Swapping residues in a nanobody against a Cyclobacteriaceae lipocalin-like protein

The target is a lipocalin-like domain-containing protein from Cyclobacteriaceae.

Target sequence: MRTVLKYYLIFIFFAFTACTGTDPEDPKKSAEEIAIEKLAGASGSQTWSLDNGGSISKDGIIVTNDFDGFEIRFIANNAGKTYTAKNSNLLFDTNGNWAFSGGNYDKIILSGIQPASNKEISFTVNQDKLRLEFVVPAPQNARVNALAGFYVIDLTILN

Starting nanobody, numbered sequentially along the chain: QVQLQESGGGLVQAGGSLRLSCAASGYTSSIIPTGWYRQAPGKEREFVAAISSAGFLFYADSVKGRFTISRDNAKNTVYLQMNSLKPEDTAVYYCAALSRGGGLRTYWGQGTQVTVSS

A model of the two together, with the target as the first chain:
């Protein structure tokens, strides 16, 4: 009967993975699924914070104290990919959407209007640690001048 | 302590090219060189270029299209190819490195002088 149609309807995304297997509960995950799980957790929501030795630098200068209490949460579920952030000193929007940039699942773009939005953000996850790296360009107007620079943000999972 | 060895600086005419190298020693398994900053006399150190842990490239607007950063992971070395050099590029160039697993500090090299004459 129409088992092929059922797989097609459930997972258009799996169309490119047909060469590795067709079982919808195949334990092998795509590179995208692995990256989502690293960033947003197996439950589809994961908060990252400065706890346990996290840090923020701008232009090679530690600025962690200007972002005390910074958190960013990545969410991935059937409704979409969203994020929230708090205590970011207006570097990030309080909420928005996120998406992968490029085909290697190592860069994201955040929607919004704040300086970190609409920039390619390189991310690296190693166990319970997340590194974000990005540039806020030299100011296009005076409002964002204080936040311009090259950022390295090191976070840990908030439990 | 981490030591970063910059090389490749020197005197060059405007329009010329130089290639800077920065290799990490002493902590090569835990430290990765990631970028270049520069400081001209009387000015603050400013960002030039970086290559992220994931390999994404970043450039200051003033050097885009003229400078190229790259990394050789086998040698734990980062390179800066500087083309179409201008007198305004004259500075001491510093390599920056980070801990691979995250960290609280940037490690700095001793710097290499680049002088671009008119």
């Amino acid at each position: 009967m129409r088992t092929v149609l059922k797989y097609y309807l459930i997972f258009i995304f799996f169309a490119f993975t047909a060469c590795t297997g067709t079982d919808p509960e195949d334990p092998k995950k795509s590179a995208e699924e692995i990256a989502i799980e690293k960033l947003a957790g197996a439950s589809g929501s994961q908060t990252w914070s400065l706890d346990n030795g996290g840090s923020i630098s701008k232009d090679g200068i530690i600025v962690t104290n200007d972002f005390d209490g910074f958190e960013i949460r990545f969410i991935a579920n059937n409704a979409g990919k969203t994020y929230t952030a708090k205590n970011s000193n207006l570097l990030f929007d309080t909420n928005g959407n996120w998406a992968f940039s490029g085909g290697n699942y190592d860069k994201i773009i955040l929607s919004g209007i704040q300086p970190a939005s609409n920039k390619e953000i390189s991310f690296t996850v190693n166990q319970d640690k997340l590194r974000l790296e990005f540039v806020v360009p030299a100011p296009q107007n005076a409002r964002v001048n204080a936040l311009a620079g090259f950022y390295v943000i090191d976070l840990t999972i908030l439990n | 302590q981490v030591q970063l060895q910059e090389s490749g600086g020197g005197l060059v005419q405007a329009g010329g090219s130089l290639r800077l190298s920065c290799a990490a020693s002493g902590y090569t398994s835990s430290i990765i060189p990631t970028g270049w900053y520069r400081q001209a006399p009387g000015k603050e150190r400013e960002f030039v270029a970086a290559i992220s842990s994931a390999g994404f490239l970043f450039y200051a607007d003033s050097v885009k299209g003229r400078f190229t950063i790259s990394r050789d992971n086998a040698k734990n070395t980062v390179y800066l190819q500087m083309n179409s050099l201008k007198p305004e590029d004259t500075a001491v160039y510093y390599c920056a490195a980070l801990s691979r697993g995250g960290g609280l500090r940037t490690y700095w090299g001793q710097g290499t002088q680049v002088t671009v004459s008119s």

All structures and binding effects here are predictions from modelled interfaces, not measurements.

The first design is G102H/R105K, and the model suggests it leaves affinity far lower than at the start. Both positions are in the nanobody's CDR3, where Gly102 only grazes target Arg131 and Asp154, and Arg105 grazes target Ile62. Histidine adds a ring and lysine keeps the positive charge. The variant has no reliable modelled pose, and such light starting contacts don't explain why.

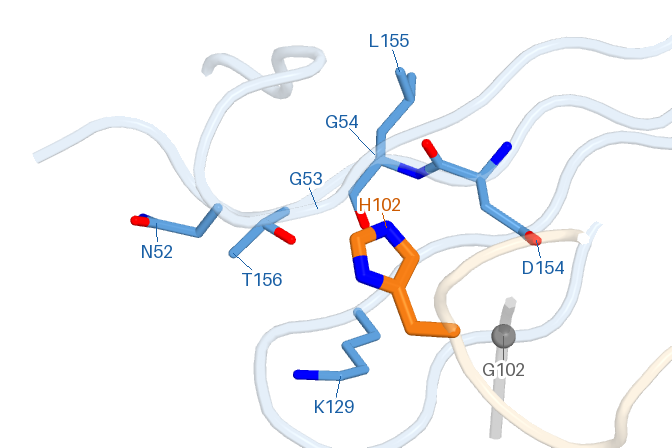
G102H near target Gly53, Lys129 and Asp154, with the old side chain in gray, the new one in orange and target residues in blue. The close-ups each come from a single predicted structure, whose polar contacts are dashed; the text follows the consensus of the predictions, so the two can differ.

A50Y/F58V is likely to be very detrimental to binding relative to the starting nanobody. In CDR2, Ala50 sits against target Phe150, while Phe58 lies across target Glu133, Phe134, Val135 and Phe150, a largely hydrophobic patch that suits an aromatic ring. The model cannot place the variant with confidence. Tyrosine may crowd the patch, or valine may cover too little of it.

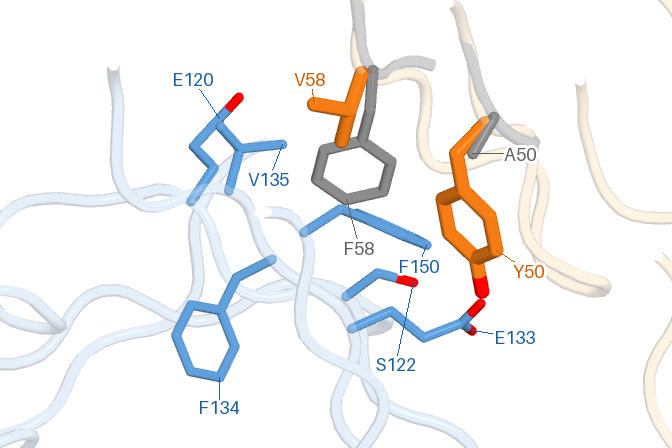
A50Y/F58V laid onto the earlier pose, near target Glu133, Val135 and Phe150.

For S52G/F58Y, predicted affinity is badly compromised. Nanobody Ser52 hydrogen bonds to target Ser122 and rests against target Glu133, and glycine has no side chain to do either job. Tyrosine keeps the ring at position 58 but adds a hydroxyl that needs room and a partner. No dependable pose emerges, so I can't divide the blame.

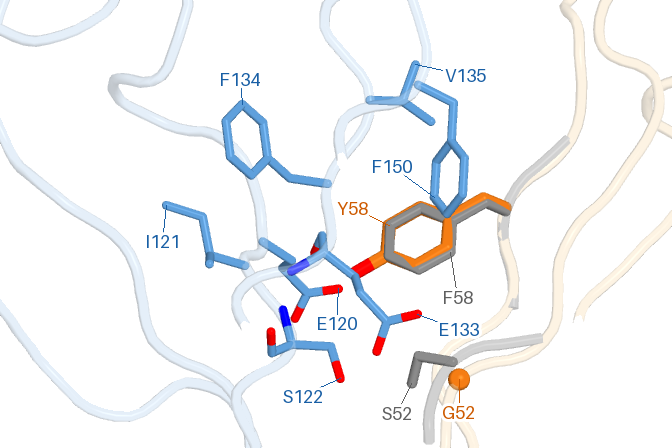
S52G/F58Y laid onto the earlier pose, near target Ser122, Glu133 and Phe150.

With S52R/L104Y, the model puts affinity far below that of the start. A long, charged arginine replaces the small serine beside target Ser122 and Glu133, and a broad tyrosine replaces the CDR3 leucine that leans on target Gly53. Arginine near a glutamate sounds attractive, but a salt bridge needs the right geometry. The pose becomes uncertain, perhaps because one or both side chains are too big.

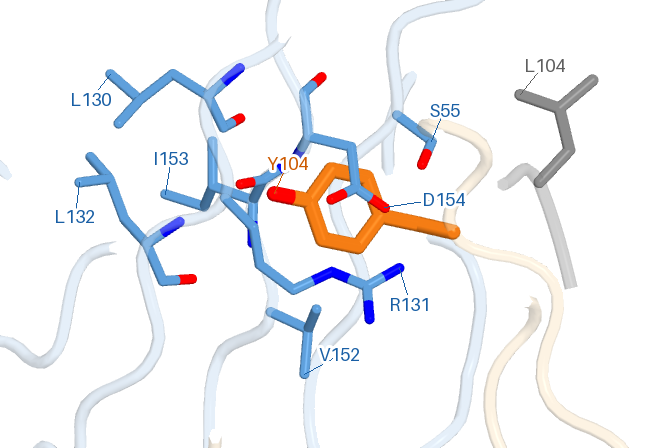
L104Y laid onto the earlier pose, near target Ser55, Arg131, Val152 and Asp154.

R100Q/R105K is likely to be strongly beneficial for binding compared with the start, and it becomes the current lead. Nanobody position 100 has no lasting target contact as either arginine or glutamine, and Lys105 gives up the faint touch that Arg105 made with target Ile62. The pose shifts, and nanobody Phe56 picks up packing against target Asp106. Removing a positive charge may change how CDR3 settles, but the contacts don't account for a gain this large. R105K also appeared in the first design, so it is evidently not enough in every setting.

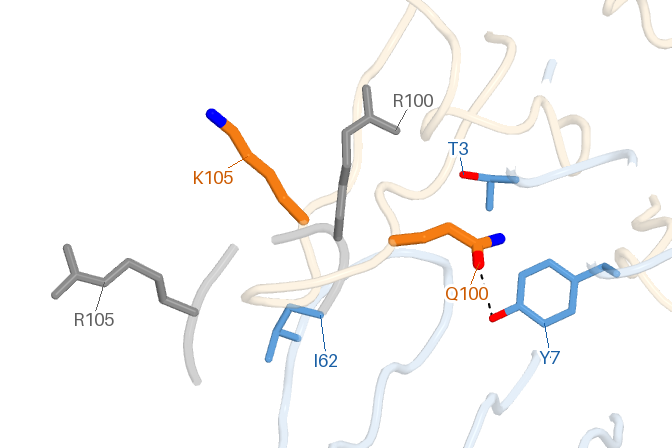
R100Q/R105K with target Thr3, Tyr7 and Ile62.

Adding I32S/L57P gives improved predicted affinity, so this is the new lead, carrying all four swaps. Neither position 32 in CDR1 nor position 57 in CDR2 steadily touches the target, before or after. The pose moves again. Nanobody Ser52 now makes the hydrogen bond to target Ser122 and the packing on target Glu133 seen in the starting design, and Ser53 gains a hydrogen bond to target Arg131. Nanobody Phe56 comes away from target Asp106 and Ser122. Proline restricts the backbone and might hold CDR2 in a helpful shape, though either swap could be responsible.

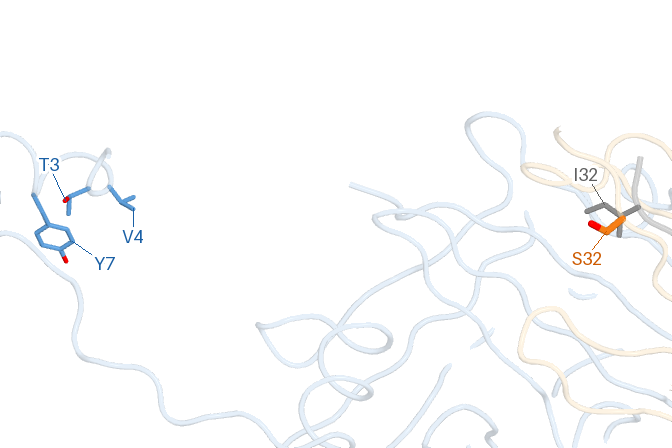
I32S with target Thr3, Val4 and Tyr7.

The model suggests that I51Y/G102F leaves affinity about where it was, so the lead stays. Nanobody position 51 just brushes target Glu133 either way. In the lead, Gly102 makes a backbone hydrogen bond to target Ser55, whereas Phe102 instead lies against target Gly53, Gly54, Lys129, Asp154, Leu155 and Thr156. Nanobody Leu104 also gains packing on target Val152 and Asp154. There is clearly room for a ring here, but the extra contact may only make up for the lost hydrogen bond.

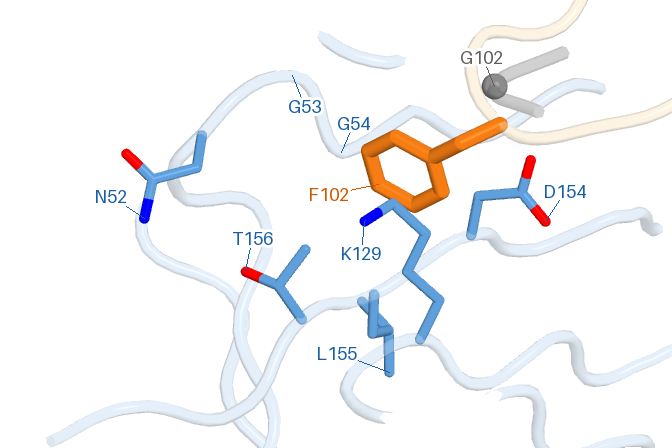
G102F near target Gly53, Gly54, Lys129, Asp154, Leu155 and Thr156.

F58S/L98F is likely to be very harmful to binding relative to the current lead. Nanobody Phe58 now covers target Ser122 as well as Glu133, Phe134, Val135 and Phe150, and a small, polar serine cannot replace that surface. In CDR3, the leucine resting on target Val152 grows into a ring. The model finds no convincing pose. I suspect the loss of Phe58, but the pair doesn't prove it.

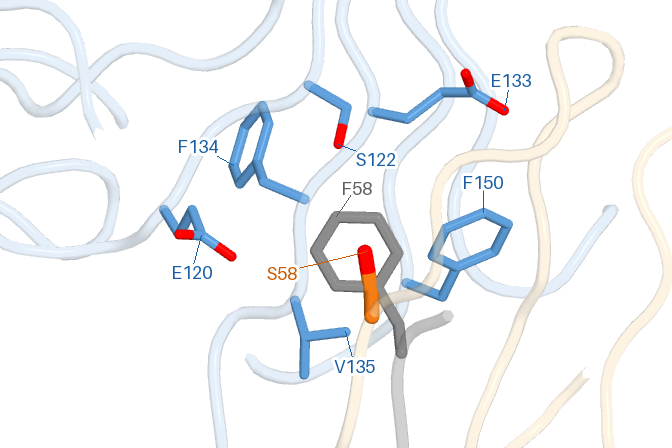
F58S near target Ser122, Glu133, Phe134, Val135 and Phe150.

S52G/F56V comes out with compromised predicted affinity. Nanobody Gly52 loses the hydrogen bond to target Ser122 and keeps only a trace of contact with Glu133. Val56 still rests on target Lys107, as Phe56 did. The missing serine hydroxyl is the most visible cost, although the smaller side chain at 56 could contribute too.

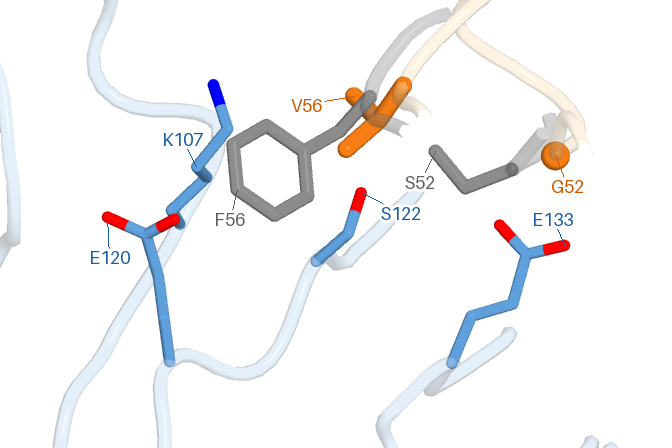
S52G/F56V near target Lys107, Glu120, Ser122 and Glu133.

For S53G/F58M, the model again suggests lower affinity than the lead's. Nanobody Ser53 packs against target Thr124 and hydrogen bonds to Arg131 and Glu133, while glycine retains only the backbone bond to Glu133. Met58 still covers target Glu133, Phe134, Val135 and Phe150 but no longer reaches Ser122. A flexible hydrophobic chain can apparently occupy much of the ring's site, and the drop may come from its looser fit, the lost serine bonds or both.

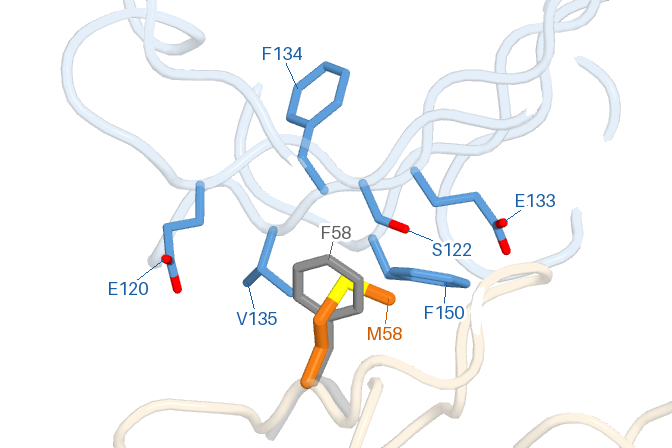
F58M near target Ser122, Glu133, Phe134, Val135 and Phe150.

F58W/T106D is likely to be a large setback for binding. Tryptophan puts a wider ring system on the patch around target Val135 and Phe150. Nanobody Thr106 rests on target Gly60 and hydrogen bonds to its backbone, and aspartate would bring a negative charge to that spot, next to target Asp59. Crowding and repulsion are both plausible, but without a trustworthy pose they remain guesses.

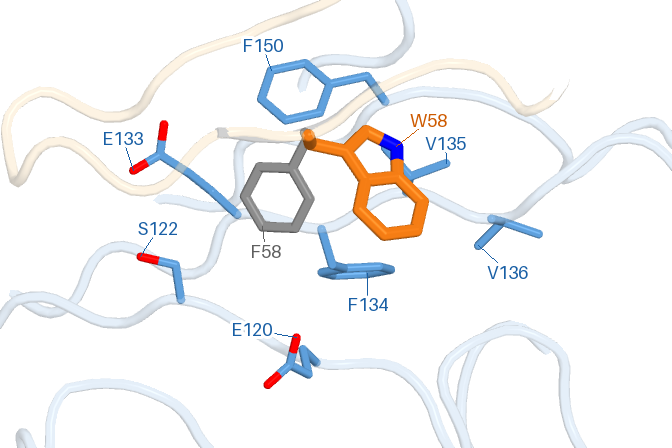
F58W laid onto the earlier pose, near target Phe134, Val135, Val136 and Phe150.

Predicted affinity for F56V/F58W is also severely compromised. The swaps shrink the side chain on target Lys107 and enlarge the one on the Val135 and Phe150 patch, and the model cannot settle on a pose. Val56 kept its contact in an earlier design, whereas both tryptophan designs lose their pose. That suggests the site at nanobody position 58 has a limit on size or shape.

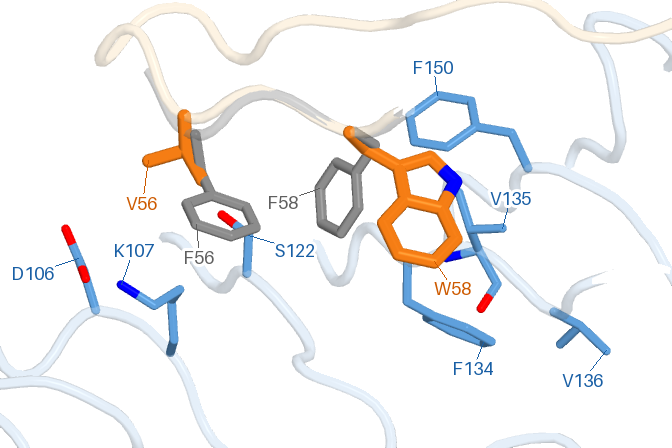
F56V/F58W laid onto the earlier pose, near target Lys107, Val135 and Phe150.

The model suggests that S53P/L98F leaves affinity far below the lead's. Nanobody Pro53 still touches target Thr124, but with neither a hydroxyl nor a backbone NH, it loses the hydrogen bonds to Arg131 and Glu133. Phe98 keeps target Val152 and reaches Gly60, which nanobody Tyr37 now touches too. Elsewhere, nanobody Phe47 leaves target Val135, Ser52 stops packing on target Glu133, and Thr106 loses its bond to the target Gly60 backbone. My inference is that breaking the polar anchor at 53 loosens the wider interface, though Phe98 may play a part.

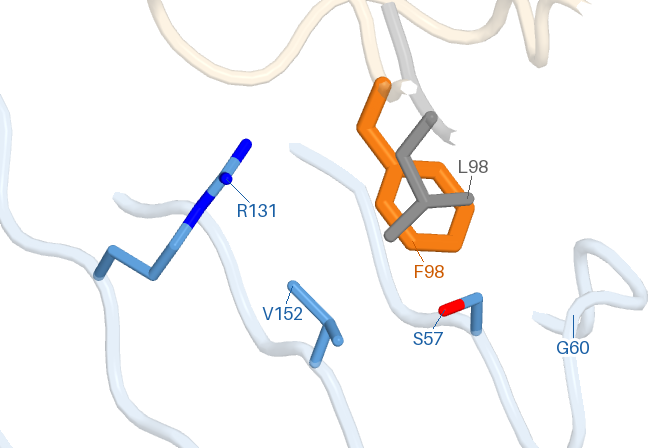
L98F near target Ser57, Gly60, Arg131 and Val152.

L98Y/G103N is likely to be neutral for binding, and it is not carried forward. Nanobody Tyr98 holds on to target Val152 and extends to Gly60. Asn103 loses the backbone hydrogen bond that glycine made to target Asp154 and only skims Gly53. Meanwhile nanobody Phe56 gains packing on target Glu120, and Ser99 gains a backbone bond to target Arg131. Gains and losses may cancel. An aromatic ring can evidently fit at 98, which strengthens the suspicion that Ser58 and Pro53 drove the drops in the L98F designs.

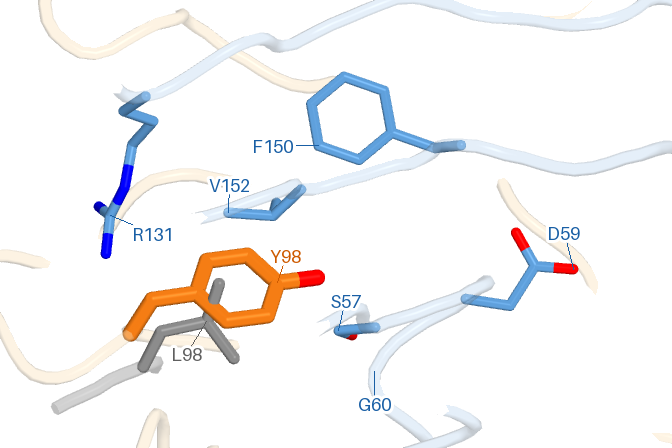
L98Y near target Asp59, Gly60, Arg131 and Val152.

With G102I/G103P, predicted affinity is essentially unaltered, and the lead holds. The nanobody gives up the backbone hydrogen bonds from these glycines to target Ser55 and Asp154. Ile102 rests against target Gly53, while Pro103 has no persistent contact. Since even these stiffer residues are tolerated, this stretch of CDR3 probably contributes little that cannot be replaced.

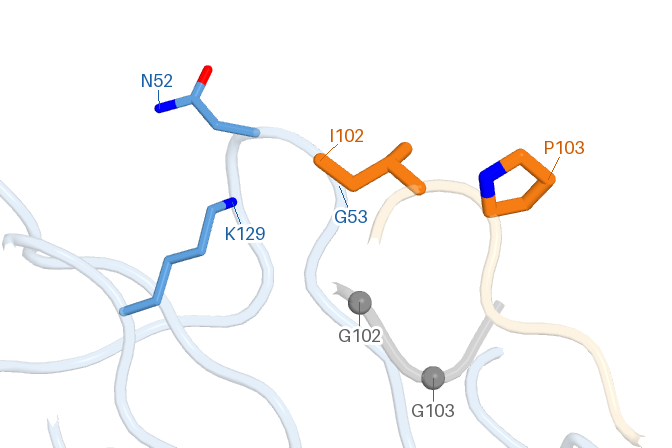
G102I/G103P with the old binder laid onto the new pose, near target Asn52, Gly53 and Lys129.

The model suggests that A54G/F58Y lowers affinity. Nanobody Ala54 only brushes target Asp106, Ser122, Phe123 and Thr124, and glycine keeps just the light touch on Thr124. Tyr58 preserves the packing of Phe58 and adds hydrogen bonds to the backbone of target Glu120, Ser122 and Glu133, and to the Ser122 side chain. However, nanobody Ser52 loses its own bond to Ser122. The new hydroxyl may compete with Ser52 and be costly to bury, or glycine may loosen the loop. Either way, more hydrogen bonds do not mean better predicted binding here.

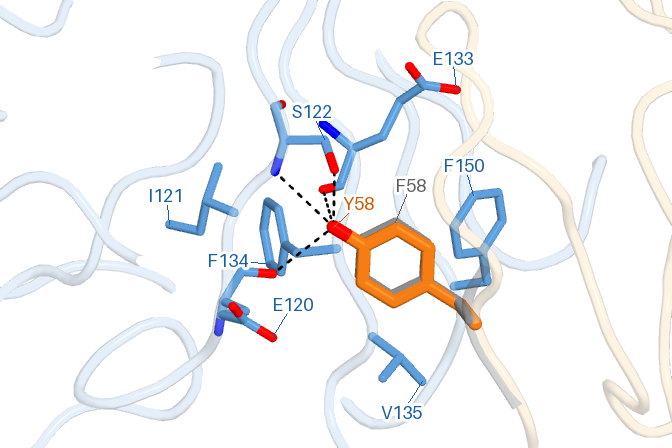
F58Y near target Glu120, Ser122, Glu133, Val135 and Phe150.

F58H/G101R is likely to be strongly detrimental relative to the lead. Nanobody His58 hydrogen bonds to target Ser122 and the Glu133 backbone and still touches Val135 and Phe150, but it no longer packs against Ser122, Glu133 or Phe134. Position 101 in CDR3 stays out of steady contact as either glycine or arginine. A smaller, more polar ring probably covers this patch poorly, although an indirect effect of the arginine can't be excluded.

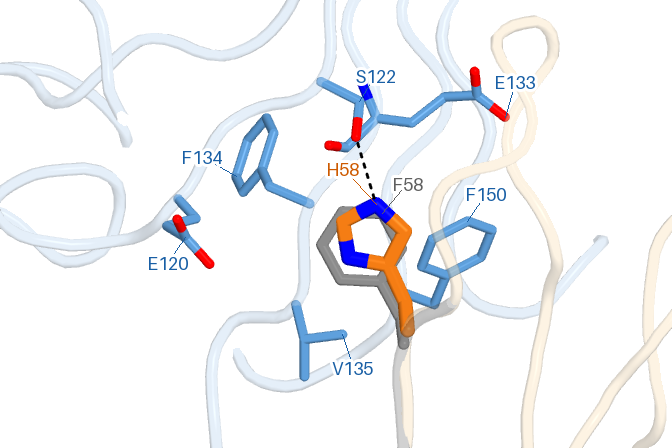
F58H near target Ser122, Glu133, Phe134, Val135 and Phe150.

For S52R/S53K, predicted affinity is heavily compromised. The nanobody serines that bond to target Ser122, Arg131 and Glu133 both become long, positively charged residues, and no reliable pose is found. Target Glu133 offers an opposite charge, but Arg131 and Lys107 are nearby, and a site that fits short hydroxyl side chains probably has little room for these.

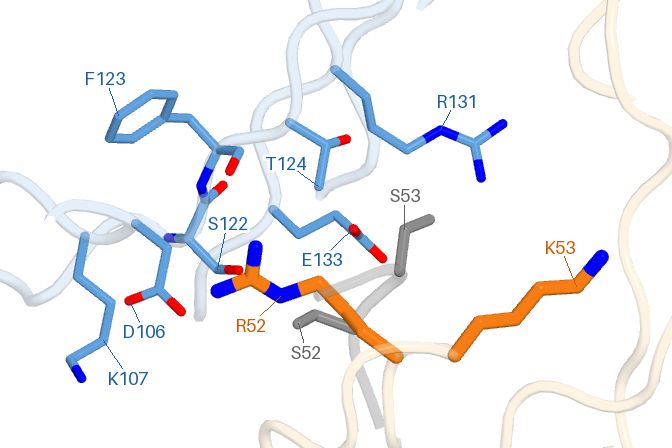
S52R/S53K laid onto the earlier pose, near target Lys107, Ser122, Arg131 and Glu133.

The best design overall is I32S/L57P/R100Q/R105K, which has a confidently modelled interface and is predicted to bind far better than the start.

Final sequence: QVQLQESGGGLVQAGGSLRLSCAASGYTSSISPTGWYRQAPGKEREFVAAISSAGFPFYADSVKGRFTISRDNAKNTVYLQMNSLKPEDTAVYYCAALSQGGGLKTYWGQGTQVTVSS

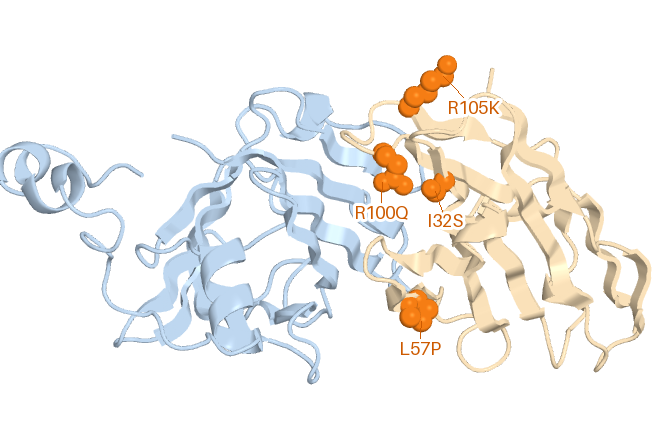
The whole final complex, with the target in pale blue, the binder in pale orange and the side chains that differ from the start as orange spheres.

For this target, the predictions favor a binder that pairs hydrophobic cover with short polar anchors on the target's strands. Phenylalanine at nanobody position 58, flanked by Phe47 and Ala50, covers the patch around target Val135 and Phe150. Nanobody Ser52 and Ser53 supply compact hydroxyls for target Ser122, Arg131 and Glu133. Around that core, nanobody Phe56 rests on target Lys107, Leu98 on target Val152, and Tyr37, Thr106 and Trp108 on the target's Asp59 and Gly60 loop.

The predictions argue against smaller, larger or more polar side chains at 58, and against glycine, proline or long basic residues in place of the two serines. Every design that changes one of these three positions fares worse, though always with a second swap present. Nanobody positions 51, 98, 102 and 103 can accept some changes, with no predicted gain. The favored swaps, Ser32 with Pro57 and Gln100 with Lys105, all lie outside steady contact with the target, so the best prospect seems to be keeping the core side chains and varying the loop residues that may position them.